The target is a DUF7035 domain-containing protein from Shewanella ulleungensis.

Target sequence: MLKLFNYLLLLFCISFDSIADDLTPPVLEGFEITTKNVDVSESSQQVTVLLTITDESSVQPPNVVAKSVLNDSSTGFGVVRLISGDNINGTWEVKLTVPKGATAGEWRVSLFPLTDIAGNSTSFGPGVQFDNSFFVGSNSSDLD

Starting nanobody, numbered sequentially along the chain: EVQLVESGGGLVQAGGSLRLSCVASGIISSIALAAWYRQPPGNERDWVATIFLESPIYADSVKGRFTVSRDNAKNTLYLQMNSLEPEDTATYYCWDEFDDIWGQGTLVTVSS

In silico complex, binder last:
């Protein structure tokens, strides 16, 4: 226990030195929407996105949303947690909530620029890099 | 034809403020997911801020100094820039992320 605490202090000091020298942005190593179809006729539904991210310093939690291609029907910001690894090399789970009765059809996930604690950032286009689509079933008759 | 037009750039002394506007013209979808980027002279385009509906996030270098907002009635995105520093000198671009449409940019020069 005490030995592990001292080792963590050394890693923390090394991380500070790495932060001071970190000139590279975070790298998105993997992107997957694990839930490709949901039906929100009776209730809201969750869509899960997995992100694998590496960085020389420490990536901040990713910000992810999704929106109908037809209108402003959208999720809020996804609930994010680190499910394996760490902020230097880890897999992040993001759960997006599609509201009950949301607009049916194609929706696209958007990943906000990844940031690290050294101030570097990586931006992404409208999701053409990866398969960023999922589909929503709904009993809503109106498309706004 | 859909266009984004930035305005409000200019020359300002360090410590000063500017407000940039990005007006969407033509028939477009809502600018519900939009961003500001900047390109310093001789450098690549850097992310500044993104707004989803009413929820913004900022690059660390501008957090606390810059504020993004929007006016849906005018289909306009704003960037309020306070406490400007010479390193904020850049051409500022707005981007409609869902439509992948960029504006032409507006130059901000911050003198020391």
């Amino acid at each position: 226990m005490l030995k592990l605490f001292n080792y963590l202090l050394l890693l923390f000091c090394i991380s500070f030195d790495s932060i001071a020298d970190d000139l590279t942005p975070p790298v998105l190593e993997g992107f997957e929407i694990t839930t490709k179809n949901v039906d929100v006729s009776e209730s809201s539904q969750q869509v899960t996105v997995l992100l694998t991210i590496t960085d020389e310093s420490s990536v901040q939690p990713p910000n992810v949303v999704a929106k109908s291609v037809l209108n402003d029907s959208s999720t809020g910001f996804g609930v994010v947690r680190l499910i394996s690894g760490d902020n230097i090399n880890g897999t992040w789970e993001v759960k997006l909530t599609v509201p009950k009765g949301a607009t049916a059809g194609e929706w696209r996930v958007s990943l906000f620029p990844l940031t690290d604690i050294a101030g570097n950032s990586t931006s992404f286009g409208p999701g053409v890099q990866f398969d960023n689509s999922f589909f929503v079933g709904s009993n809503s008759s109106d498309l706004d | 034809e859909v266009q984004l037009v930035e305005s409000g750039g200019g020359l300002v002394q360090a410590g000063g403020s500017l407000r940039l506007s990005c007006v969407a013209s033509g028939i477009i979808s809502s600018i519900a997911l939009a961003a500001w980027y900047r390109q310093p002279p001789g450098n690549e385009r850097d992310w500044v801020a993104t707004i989803f509906l009413e929820s913004p996030i900022y690059a660390d270098s501008v957090k606390g100094r810059f504020t993004v907002s929007r006016d849906n009635a005018k289909n306009t995105l704003y960037l309020q820039m306070n406490s400007l520093e010479p390193e904020d000198t850049a051409t500022y671009y707005c981007w409609d992320e869902f439509d992948d449409i960029w504006g032409q940019g507006t130059l901000v020069t911050v003198s020391s």

All structures and binding effects described here were computed, and none was measured.

## Mutant 1: S55P

S55, in the binder's CDR2, rested against target F77. With proline there, the nanobody was predicted to bind more weakly, and the starting design remained the running best. The mutant could not be placed reliably on the target. Proline restricts the backbone and removes its amide hydrogen, which may have distorted the loop.

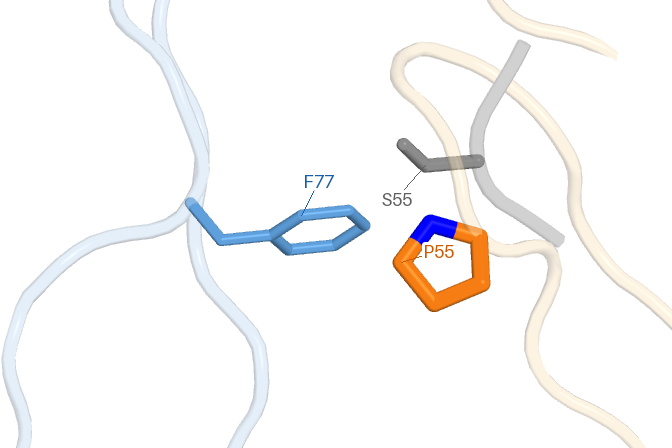
S55P near target F77, overlaid on the earlier pose, with the old side chain gray, the new one orange and target residues blue. The close-ups each come from a single predicted structure, whose polar contacts are dashed; the description keeps to bonds found in a majority of the models.

## Mutant 2: S30N + F52T

In CDR1, S30 hydrogen-bonded to target D72, while F52 in CDR2 packed against target V65, S74 and F112. The pair was computed to be unfavorable, and no dependable pose emerged. A small threonine would probably leave the ring's space unfilled, though disturbing the hydrogen bond could also have mattered.

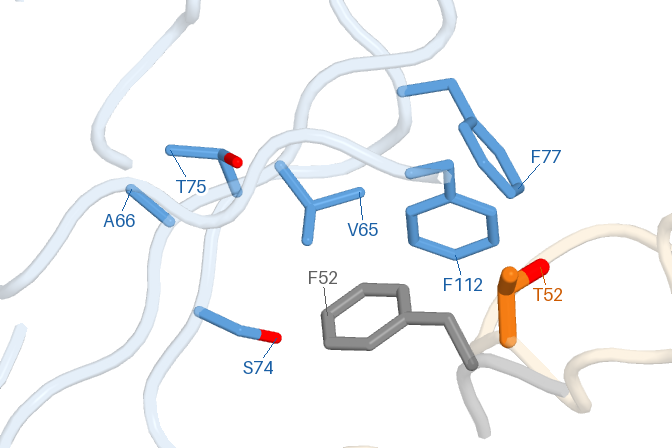
F52T overlaid on the earlier pose, near target V65, S74 and F112.

## Mutant 3: T50A + F52L

CDR2 residues T50 and F52 both touched target F112, with F52 also reaching V65 and S74. This mutant was predicted to bind worse, and its placement was uncertain. Leucine is hydrophobic but lacks a flat aromatic face, and shrinking both side chains may have left F112 poorly covered.

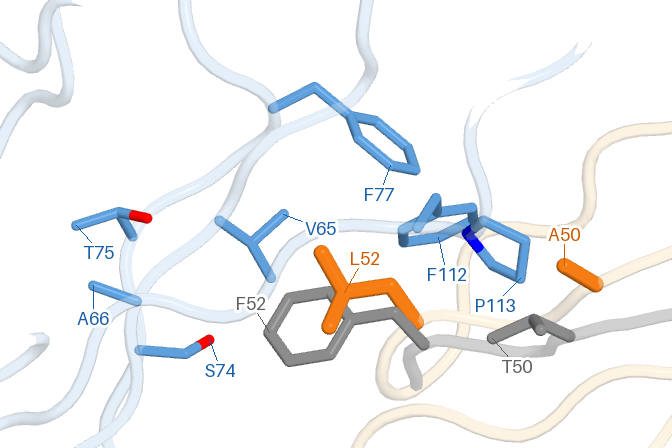
T50A + F52L near target V65, S74, F77 and F112.

## Mutant 4: T50R + F98L

T50 lay against target F112, and F98 in CDR3 against target K67. Binding was predicted to be weaker, with no trustworthy model of the complex. A long, charged arginine might fit badly beside F112, but either mutation could have been responsible.

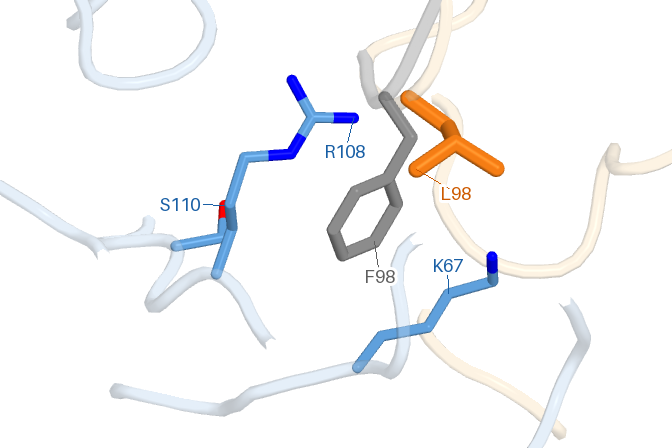
F98L overlaid on the earlier pose, near target K67, R108 and S110.

## Mutant 5: F98L

Here only the binder's F98, which packed against target K67, was changed. The mutation was computed to be unfavorable and was enough by itself to leave the pose in doubt. An aromatic ring can lie along a lysine's hydrocarbon stem and attract its positive charge, and leucine probably replaced it poorly.

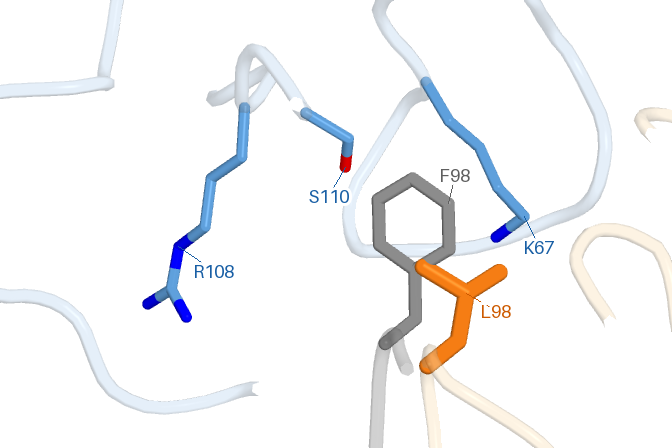
F98L beside target K67, R108 and S110.

## Mutant 6: I28N

I28 in CDR1 had no consistent contact with the target. The asparagine mutant was predicted to bind more tightly and became the running best. N28 made no lasting contact either, but binder F98 gained target V69 and R108, and binder W95 gained target F124. The effect was presumably indirect, perhaps through the shape of CDR1.

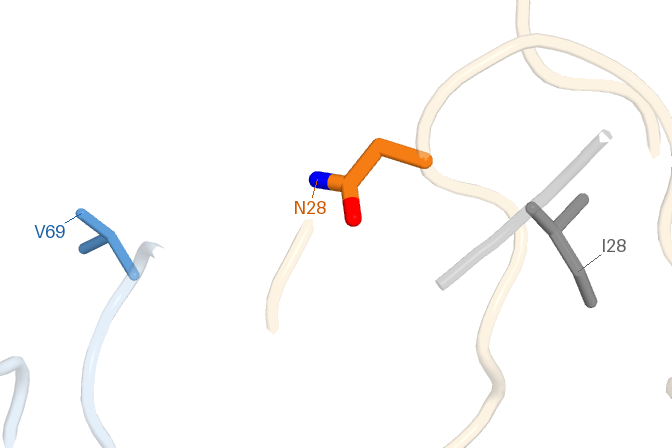
I28N with target V69.

## Mutant 7: D100E

In the running best, D100 in CDR3 did not touch the target consistently. Lengthening it to glutamate was computed to be unfavorable. E100 found no regular partner, while binder W95 lost target F124 and binder F98 lost target V69. Since the charge was unchanged, the longer side chain may have unsettled CDR3.

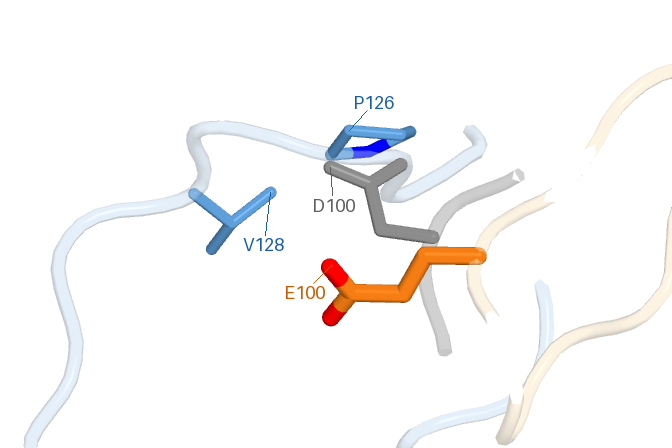
D100E near target P126 and V128.

## Mutant 8: A32L

A32 in CDR1 sat against target K67. Predicted binding was essentially unchanged with leucine, so the mutation was not kept. L32 reached target D72 as well as K67, and binder E97 and F98 both engaged target S110, E97 through a hydrogen bond. However, binder F52, I57 and W95 lost target S74, N63 and F124, respectively, so gains and losses may have cancelled.

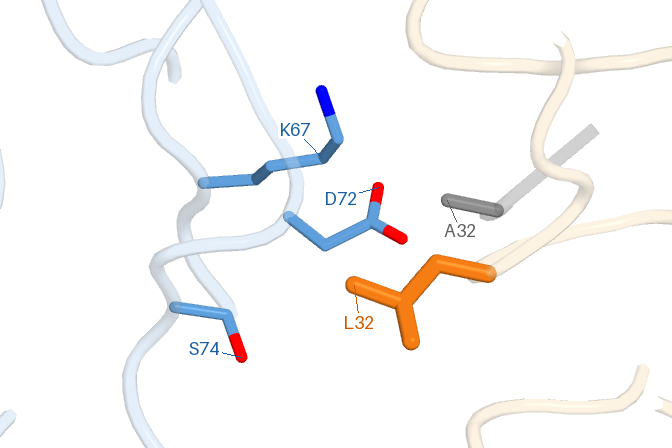
A32L beside target K67, D72 and S74.

## Mutant 9: L53K + D100E

L53 in CDR2 packed against target D72, whereas D100 had no stable partner. The mutant was predicted to bind about as well as the running best, which stayed in place. K53 hydrogen-bonded to target S74, and E100 grazed target R108. Binder E97 gained target S110, while binder W95 lost F124 and F98 lost R108. Lysine may have suited this polar loop enough to offset D100E, which had been unfavorable alone.

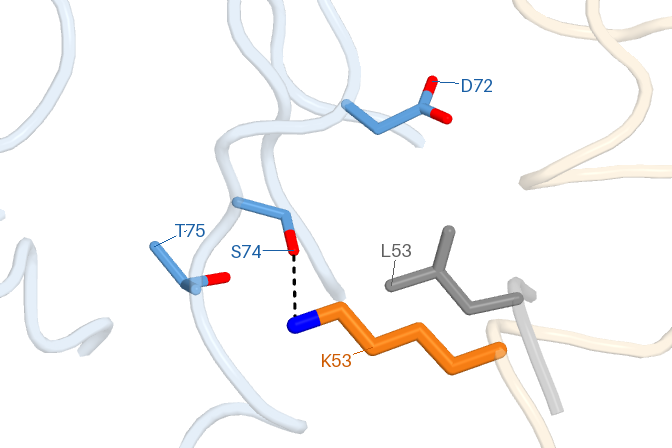
L53K near target D72, S74 and T75.

## Mutant 10: A32L + L53K + I57K

A32 touched target K67, L53 touched target D72, and I57 in CDR2 lay against target N63, F77 and F112. The combination was predicted to bind far more tightly, and all three mutations entered the running best.

L32 again spanned K67 and D72, and K53 hydrogen-bonded to target S74. K57 kept F77 and F112 but not N63. Binder E97 hydrogen-bonded to target S110, and binder W95 lost target F124. Lysine's stem can pack against aromatic rings while its charged tip stays solvated, which may suit position 57. I57K was not tested alone, however, so the gain belonged to the trio.

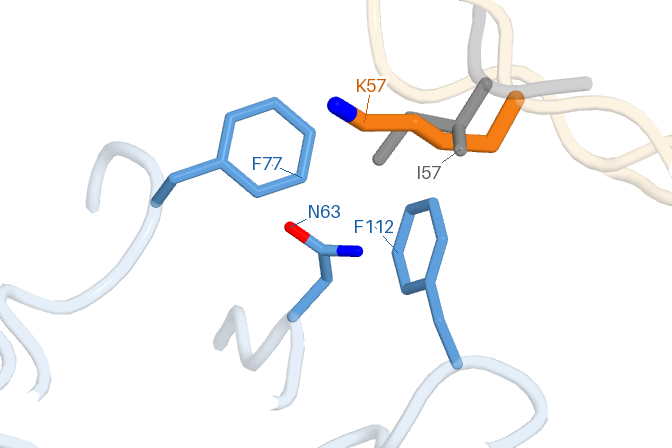
I57K beside target N63, F77 and F112.

## Mutant 11: W95T + F98W + D100I

In CDR3, W95 packed against target G125, F98 met target K67, and D100 brushed target P126 and G127. Together the mutations were computed to be unfavorable. W98 reached target K67, R108 and S110, and I100 settled against P126 and G127, but T95 fell out of regular contact and binder E97 lost its hydrogen bond to S110. Added bulk may have displaced the loop, though no single cause could be identified.

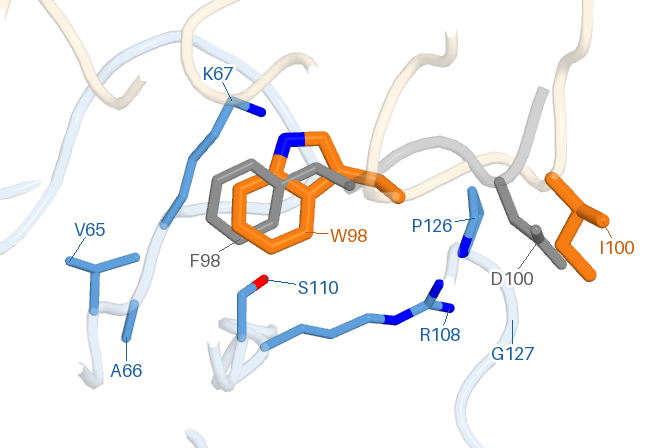
F98W and D100I with target K67, R108, S110, P126 and G127.

## Mutant 12: L33I + F52I + D100Y

L33 in CDR1 touched target F112, F52 nestled among target V65, S74, G76, F77 and F112, and D100 skimmed target P126 and G127. This mutant was predicted to bind far worse, and no convincing pose was found. Branched side chains at 33 and 52 may have spoiled the fit around F112, although D100Y could also have contributed.

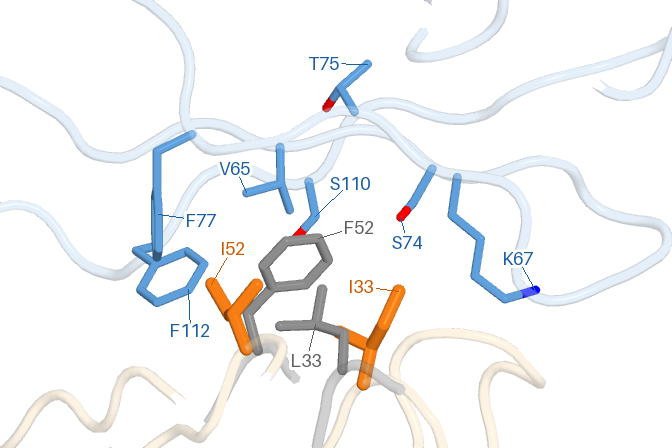
L33I and F52I overlaid on the earlier pose, near target V65, F77 and F112.

## Mutant 13: S55T + W95E

S55 rested on target F77, and W95 on target G125. The pair was predicted to bind better and was carried into the running best. T55 kept F77, E95 made no persistent contact, and binder E97 lost its hydrogen bond to target S110. These contacts did not explain the gain. Threonine's extra methyl may have fitted F77 better, but the two mutations were not separated.

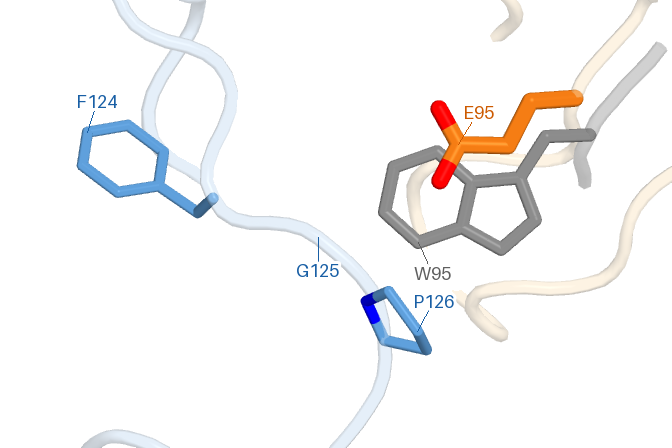
W95E near target F124, G125 and P126.

## Mutant 14: I31L + P56T + D100E

Neither I31 in CDR1 nor P56 in CDR2 touched the target regularly, while D100 packed against target P126. The mutant was predicted to bind more weakly. L31 and T56 also lacked steady contacts, and E100 only grazed target P126 and G127. Binder F52 lost target T75, and binder K57 lost target F77, hinting that proline had helped hold CDR2 in shape.

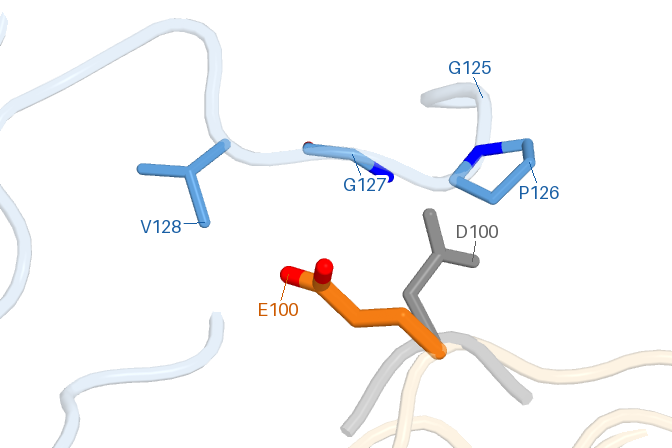
D100E beside target G125, P126, G127 and V128.

## Mutant 15: N28R + T50M + F98Q

N28 had no regular partner, T50 touched target F112, and F98 lay against target K67, V69 and R108. This set was computed to be unfavorable. R28 stayed unengaged, M50 kept F112, and binder L33 gained target V65. Q98 packed against and hydrogen-bonded to K67 but lost V69 and R108. One hydrogen bond may not have repaid the ring's broader packing, though the other mutations clouded that reading.

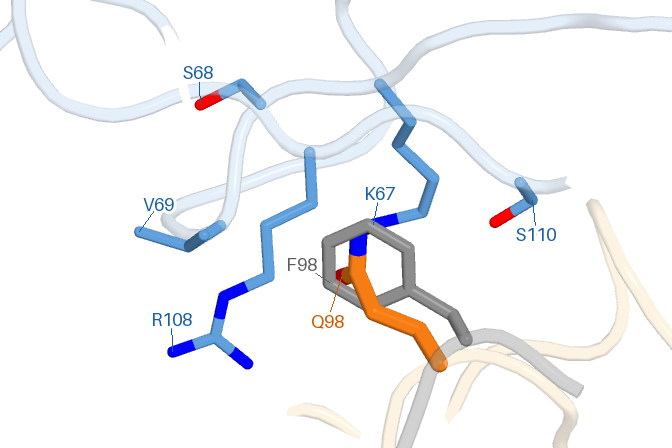
F98Q near target K67, V69 and R108.

## Mutant 16: P56T + D100E

P56 made no sustained contact, and D100 sat against target P126. Predicted binding was worse, even without I31L. T56 remained unengaged, and E100 only brushed target residues G125 to V128. Binder F98 gained target V65, but binder F52 lost target S74 and T75, and binder K57 again lost F77. A looser CDR2 was a plausible cause, as was the glutamate.

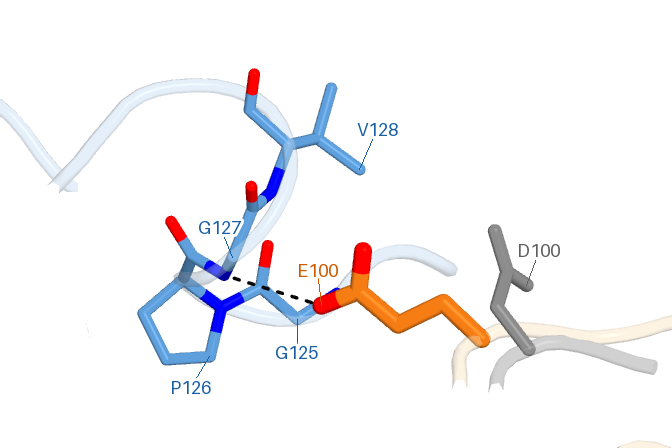
D100E near target G125, P126, G127 and V128.

## What the predictions favor

The best design overall was mutant 13, carrying I28N + A32L + L53K + S55T + I57K + W95E. It had a confidently modelled interface and was predicted to bind far more tightly than the starting nanobody.

Final sequence: EVQLVESGGGLVQAGGSLRLSCVASGINSSILLAAWYRQPPGNERDWVATIFKETPKYADSVKGRFTVSRDNAKNTLYLQMNSLEPEDTATYYCEDEFDDIWGQGTLVTVSS

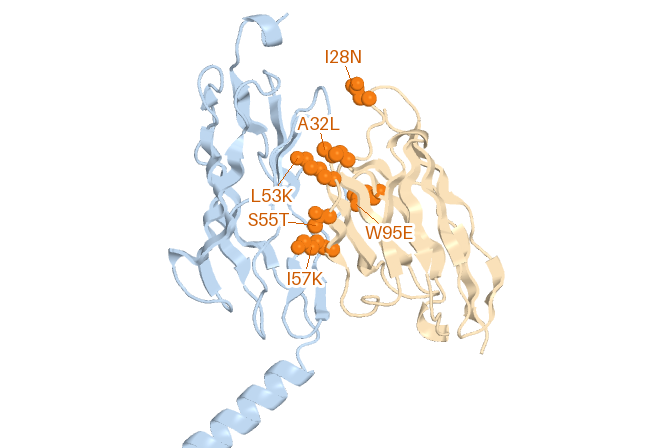
The final complex, with the target pale blue, the binder pale orange and side chains that differ from the start as orange spheres.

The predictions favor close packing around target F112 and F77, supplied by binder L33, T50, F52, T55 and K57. They point to phenylalanine at 52, since every mutant replacing it fared worse, although each carried other mutations. They also favor phenylalanine at binder 98, against target K67, V69 and R108, where leucine alone was unfavorable.

The target's loop from D72 to T75 appears to suit hydrogen-bonding partners: binder S30 for D72, and binder K53 for S74 and the T75 backbone, with L32 packed alongside. In the framework, binder Y37 covers target S123, W47 covers P113, T115 and S121, and D60 meets G119, though none was varied. Away from direct contact, the predictions favor asparagine over isoleucine at binder 28 and accept glutamate at 95.

They argue against proline at binder 55, against losing the ring at 52 or 98, and against lengthening D100 to glutamate. Less certainly, they also discourage replacing P56.